# Editing a minibinder against a bacterial amidase

A tryptophan sits on a helix at this binding site, its broad aromatic side chain surrounded by serines and histidine-bearing loops. It belongs to a bacterial N-acetylmuramoyl-L-alanine amidase, a type of enzyme that cuts cell wall peptidoglycan. The binder was a 64-residue miniprotein with three helices. Every structure and binding outcome here came from computation, and none was measured.

Target sequence: MAATATSVVLPPLNWVESPNASARKPGVALDLIVVHDTEGGYQSALSWFSNRHSQVSAHIVLKEDGSEATQMVPYSNKAWHCSSFNSRSIGLEMAGFAKKGYGEHEWAVAARIVAFLLHKHGIPVRWAKNGQGSGFCRHYDLGAAGGGHHDPTSDDAVWQTFVNRVKHEVQRGGFRPEWGRH

Starting binder: MTEEEKDELYEDLSKYPDEELKEAYKMSVKSKLGGPDPETEEEAEKFRESFDILMDVYDERFER

Backbone model:
Amino acid sequence: MAATATSVVLPPLNWVESPNASARKPGVALDLIVVHDTEGGYQSALSWFSNRHSQVSAHIVLKEDGSEATQMVPYSNKAWHCSSFNSRSIGLEMAGFAKKGYGEHEWAVAARIVAFLLHKHGIPVRWAKNGQGSGFCRHYDLGAAGGGHHDPTSDDAVWQTFVNRVKHEVQRGGFRPEWGRH
Amino acid sequence: MTEEEKDELYEDLSKYPDEELKEAYKMSVKSKLGGPDPETEEEAEKFRESFDILMDVYDERFER
């Protein structure tokens, strides 16, 4: 029996364009990945972010079971997900609800996606606590300046586990450049 | 938003199944979504108008 631990792979990625996107501010470098949750289902998030009247969006939405994701905004444009941080960032939304938590596989796939984005955009592999400096963080880490949100978790121990997994995924490498090519 | 855009959103949301309307409400009500860049007042106003319509539909269906 060769029951090896299965390495997490990037899921199939769909493209569903959101109209809720705009140009990034000139002179602002893309240097931050912000992780959110949707507080809704995967399909509900895709539908709402595609509604031109909702005025909200994200770059990538990840399905609750980690089996697929959808890109909705080109990386060259800002999505509308974290207020004054929009122009410098890419938003990843984990489908689900903070009170219920997220399955281990969704967390693992989210970490692989963050690692891919850090690699693709040359962003440092570090937890940008309080939105300070380049790297990746929770929407929660942005505090009032990012809209005062608490997602995807306010538990630093849970988040530190995620940070460690992202670092591992960056070291593991092997990213396919065509994933998320929009 | 124009009055036509507001009417369109109202009609669209009125057709949402109950669960989908509740989720759209939560996605917009919660401080998590962040909304448009605050330096773009036009976009911020559209968000507030959109949110008001969503709240109207939600309240009519679930509050009486």

In the starting model, the binder's first helix lay against target residues W48, N51, R52 and H53. Its second helix crossed target S44 and W48, the following loop reached target H149, W80 and S83, and the third helix met target Q55 and V56. A script chose the edits and applied them to the best design so far, called the reference. Edits always refer to the binder. Both chains have a D37 and an E39, so it pays to watch which chain is meant.

Trial 1. K30G and K32N together left predicted binding about where it was. Binder K30, in the second helix, had rested against target E39, and glycine kept no steady contact. In the loop, the backbone of binder K32 had hydrogen-bonded to target H149, whereas asparagine only grazed that residue and its neighbours. Losing both lysines at no evident cost suggested that neither charge was contributing much. The starting design remained the reference.

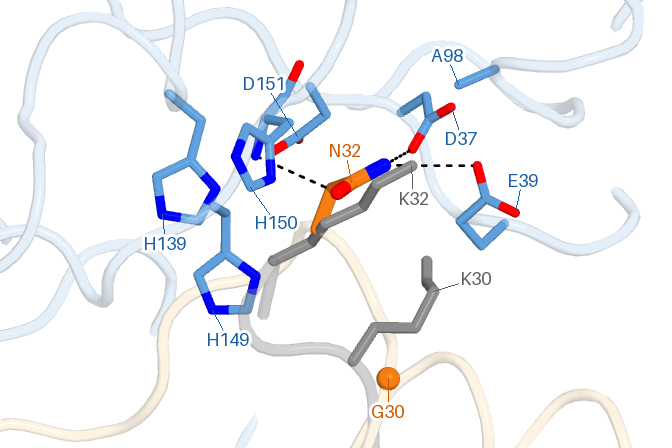
K30G and K32N near target D37, E39, H139 and H149, with old side chains in gray, new ones in orange and target residues in blue. Here and below, any dashes link polar atoms that lie close in one sampled model; a bond that most other predictions lack is treated as absent in the text.

Trial 2. The pair D12T and E23I was likely a setback for binding. Binder D12, in the first helix, had hydrogen-bonded to target N51. Binder E23, in the second, had bonded to target S44 and the backbone of G41. The variant could not be placed reliably on the target, so its contacts were unknown. Isoleucine cannot replace a carboxylate's hydrogen bonds, a plausible cost on this polar patch, but the threonine may also have contributed. Neither edit was kept.

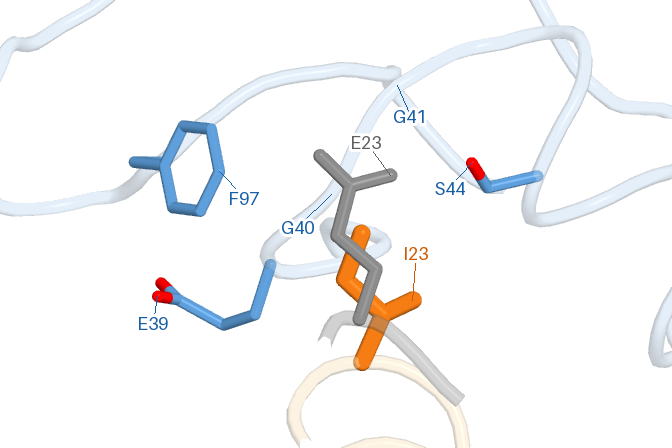
E23I beside target G40, G41 and S44.

Trial 3. With K46T present, the binder's grip on the target was expected to stay much the same. The lysine in the third helix had leaned on target Q55, and the shorter threonine did too. Elsewhere, binder E39 gained a salt bridge to target K78, while binder F47 lost touch with target V56. Position 46 apparently needed neither length nor positive charge. The reference was unchanged.

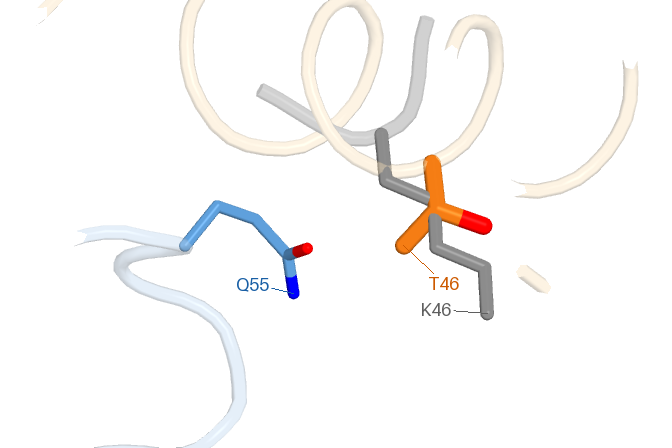
K46T next to target Q55.

Trial 4. Relative to the reference, A24V and K32P made the predicted interaction stronger. Binder residue 24, in the second helix, touched target W48 before and after, but valine offered the ring more nonpolar surface. Proline at 32 lay against target H149, and its backbone hydrogen bond went to target H139. Binder L9 gained contact with W48 as binder M27, S28 and L54 lost theirs, and binder S31 bonded to the backbone of target D37. Better packing and a stiffer loop were both plausible causes, and this trial could not separate them. The variant became the reference.

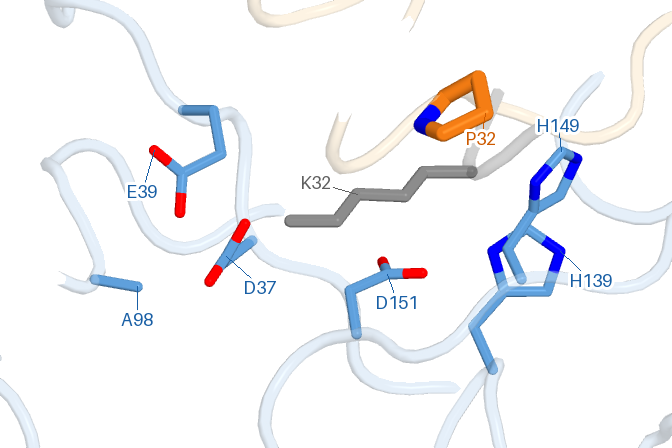
K32P among target D37, H139, H149 and D151.

Trial 5. The interaction made by the K30N and P32N variant gained strength over the reference in the prediction. Binder K30 had by now only brushed target E39, while the shorter, neutral asparagine settled against it. Asparagine at 32 kept the backbone bond to target H139, added a hydrogen bond to target D37 and touched target D151. Binder S31 traded its bond to the target D37 backbone for one to target H149. Both edits were carried forward, although their separate contributions were still unknown.

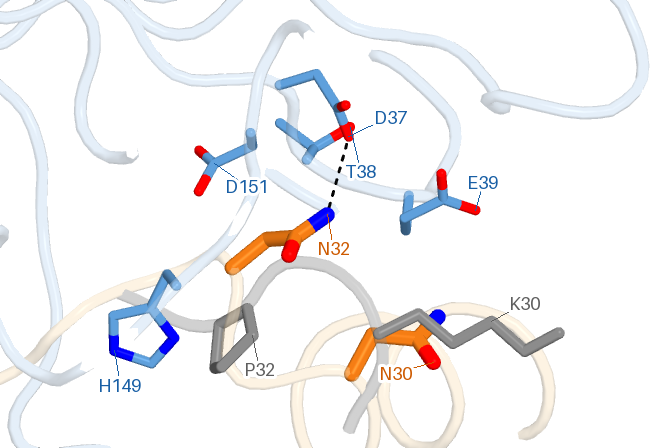
K30N and P32N near target D37, E39, H149 and D151.

Trial 6. Introducing N32P alone brought an improvement in predicted binding. The asparagine's bonds to target D37 and H139 disappeared, and proline simply rested on target H149. Next door, however, binder S31 now hydrogen-bonded to both the side chain and the backbone of target D37. Proline restricts the backbone, and it may have held the serine in a better position. This design became the reference. It differed from the trial 4 design only by K30N, so the gain in trial 5 appeared to belong to that edit.

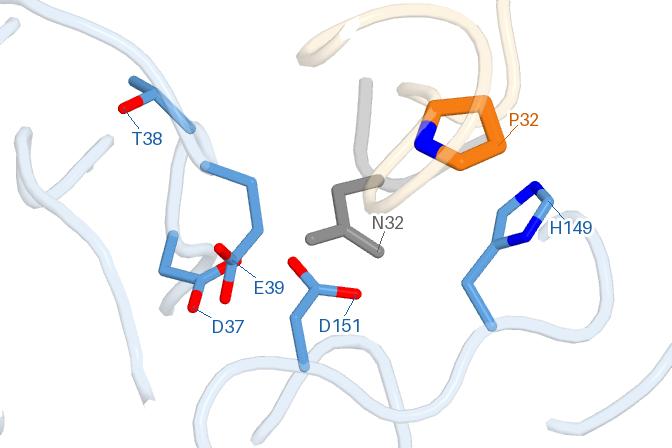
N32P near target D37, E39, H149 and D151.

Trial 7. For P36S with D37K, the direction of predicted binding was sharply downward. In the binder's loop, P36 had lain against target Q55 and W80, and D37 had formed a salt bridge with target K25 while touching target S83 and S84. The new serine and lysine made only glancing contacts, and binder S31 lost its bonds to target D37. Proline rings pack well on tryptophan, and reversing a charge beside a lysine invites repulsion, so either edit could have hurt. Both were dropped.

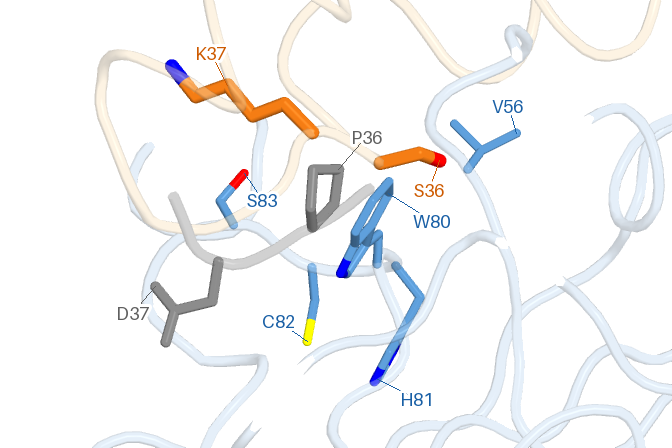
P36S and D37K near target W80, H81, C82 and S83, with the old binder laid onto the new pose.

Trial 8. L9I combined with V24A was likely a major setback for binding. Binder L9 had bridged target W48 and H53, but isoleucine, which branches closer to the backbone, reached only H53. Alanine at 24 still touched W48, with less side chain to offer. Binder M1, E5 and E8 also lost contacts with H53, and new backbone bonds from the loop evidently did not compensate. Both edits seemed to thin the packing around the tryptophan, though neither was isolated. The reference stood.

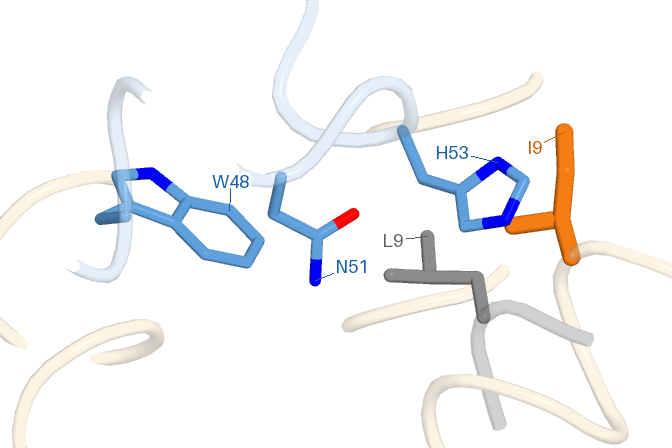
L9I beside target W48, N51 and H53.

Trial 9. Once D12E and P32K were present, the binder's hold was predicted to loosen greatly. Glutamate at 12 preserved the hydrogen bond to target N51. Lysine at 32 touched target H149 and D151, with a backbone bond to target H139. Its neighbours fared less well: binder S31 lost a bond to target D37, and binder L33 lost contact with target H36 and S57. A more flexible loop may have unseated them, although a cost from the longer glutamate could not be excluded. Neither edit was retained.

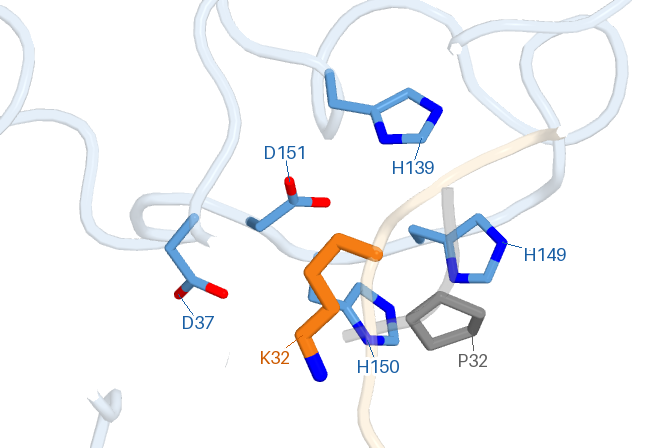
P32K among target D37, H139, H149 and D151.

Trial 10. Compared with the reference, M27L and P36S made the modelled interaction much weaker. Binder M27, in the second helix, had touched target T38, G40, S44 and A45. Leucine kept T38 and A45 but otherwise shifted toward target W48 and F49. Serine at 36 only skimmed target Q55 and W80, and binder S31 and P32 lost contacts too. P36S had now appeared in two steep declines, which cast suspicion on it without clearing its partner edits. The variant was set aside.

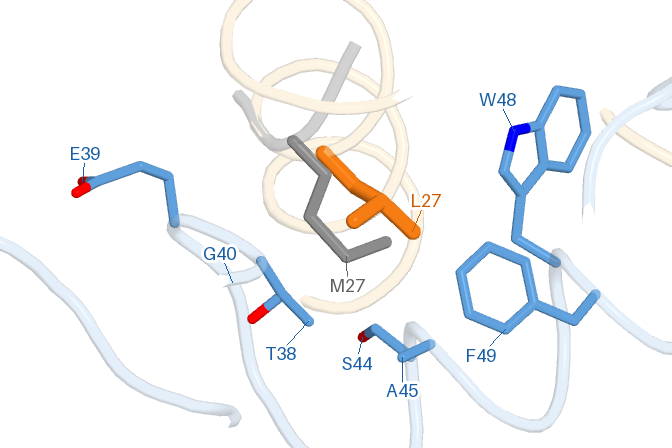
M27L among target T38, G40, S44, A45, W48 and F49.

Trial 11. The Y16T and P32N variant lost predicted binding strength against the reference. Binder Y16, in the loop after the first helix, had lightly touched target S47, W48 and N51, and threonine made no lasting contact. Asparagine at 32 again bonded to target D37 and H139, and also to target H36, while binder S31 lost its bonds to target D37. This echoed trial 6, where proline was preferred even though asparagine made more direct contacts. The tyrosine's share was unresolved, and both edits were discarded.

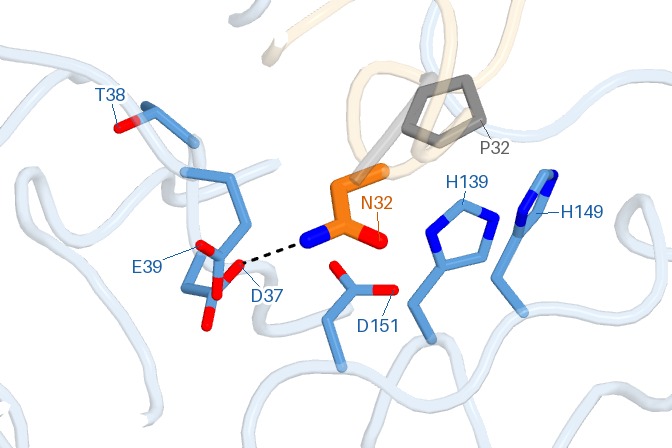
P32N near target D37, H139, H149 and D151.

Trial 12. Introducing P32H by itself produced a large decline in predicted binding. Where proline had sat against target H149, histidine scarcely reached it. Binder S31 lost both kinds of bond to target D37, and binder L33 lost contact with target H36. With no second edit to share the blame, this supported the idea that proline helped by shaping the loop for its neighbours. Proline stayed.

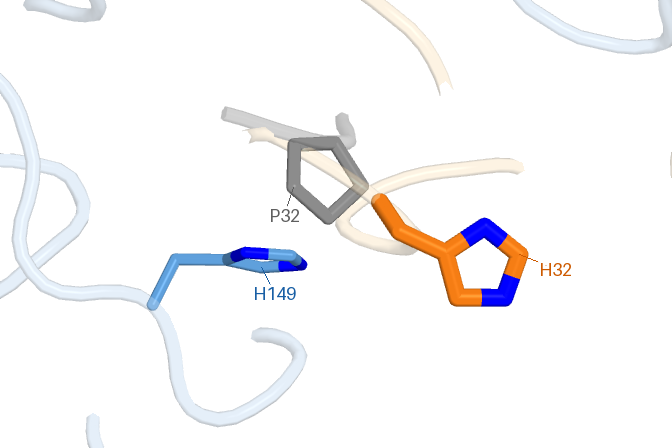
P32H beside target H149.

Trial 13. For G34M with S50Y, predicted binding moved steeply downward. Binder G34 had made a backbone-to-backbone hydrogen bond with target H81. Binder S50, in the third helix, had bonded to the backbone of target H53 and S54. No dependable bound structure emerged for the variant. Both small residues had sat close to the target's main chain, so crowding by either large replacement was a reasonable guess. The reference was kept.

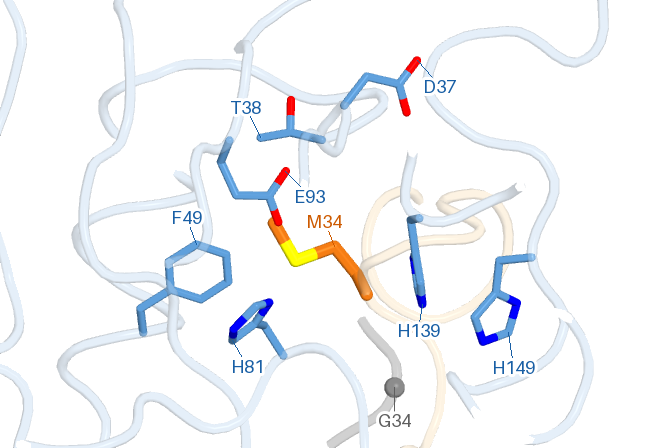
G34M near target F49, H81, E93 and H139, with the variant laid onto the earlier design's pose.

Trial 14. V24I together with M27G was likely an improvement in binding. Isoleucine at 24 kept the contact with target W48 and extended to target S44. Glycine at 27 gave up the methionine's packing but formed a backbone-to-backbone hydrogen bond with target E39. Binder Y16 also engaged target S47, and binder E20 returned to target S44. Glycine usually destabilizes a helix, but here it may have allowed a closer approach while isoleucine supplied nonpolar surface nearby. The pair shared the credit and entered the reference.

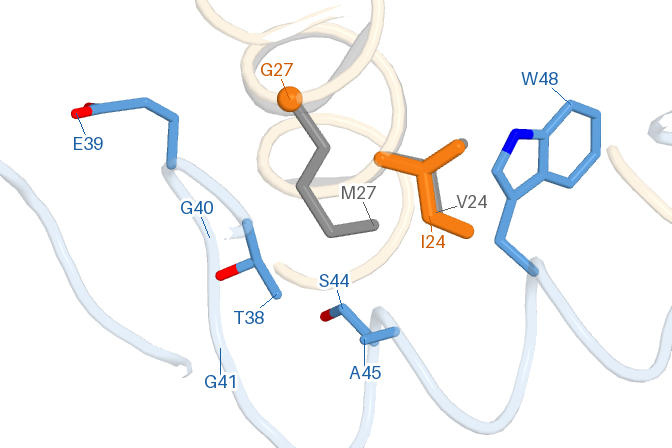
V24I and M27G against target E39, S44 and W48.

Trial 15. With D12Y and L13F in place, the binder's hold was expected to slacken greatly. In the first helix, binder D12 had bonded to target N51, and L13 had rested on target W48. The variant yielded no trustworthy placement, so there were no new contacts to explain the result. Adjacent aromatic rings may have been too bulky for this face of the helix. Neither edit was adopted.

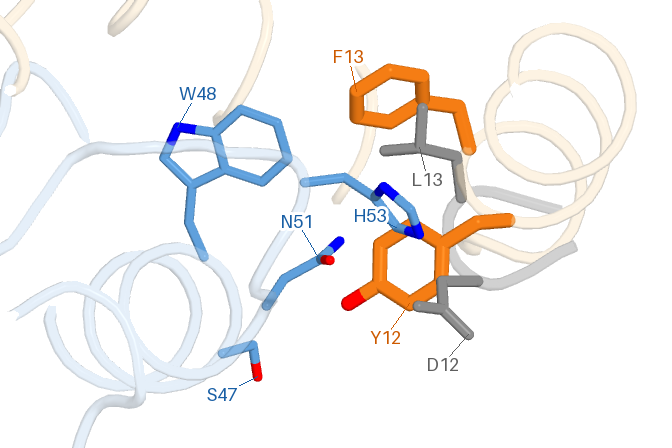
D12Y and L13F near target S47, W48, N51 and H53.

The best design overall came from trial 14. It differed from the start by A24I, M27G, K30N and K32P, its predicted binding was far better, and its interface was modelled with confidence.

Final binder: MTEEEKDELYEDLSKYPDEELKEIYKGSVNSPLGGPDPETEEEAEKFRESFDILMDVYDERFER

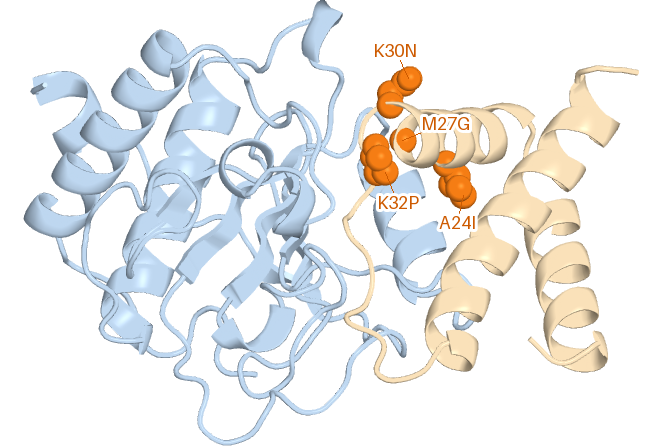
The final complex, with the target in pale blue, the binder in pale orange and side chains that differ from the start as orange spheres.

For this target, the predictions favor aliphatic packing around target W48, supplied by binder L9, L13 and I24. Isoleucine at 24 did well alongside glycine at 27, whose backbone met target E39. Around that patch, the preferred design kept polar partners: binder E8 for target R52 and H53, D12 for target N51, and E23 for target G41 and S44. Binder position 46 accepted either lysine or threonine.

In and around the binder's loop, the predictions favor asparagine at 30 and, most clearly, proline at 32. That proline went with binder S31 bonding to target D37, and binder L33 sitting among target H36, F49, V56 and H81. Further along, the model favors keeping binder G34 against the target H81 backbone, P36 on target W80 and an acidic residue at 37 facing target K25, along with a small hydrogen-bonding side chain at 50 in the third helix.

The predictions argue against replacing binder P32, even with a residue that makes more contacts of its own. They also caution against bulk at binder positions 12, 13, 34 and 50, reduced packing on target W48, loss of P36 or the E23 carboxylate, and a positive charge at 37, though these warnings all rest on paired edits.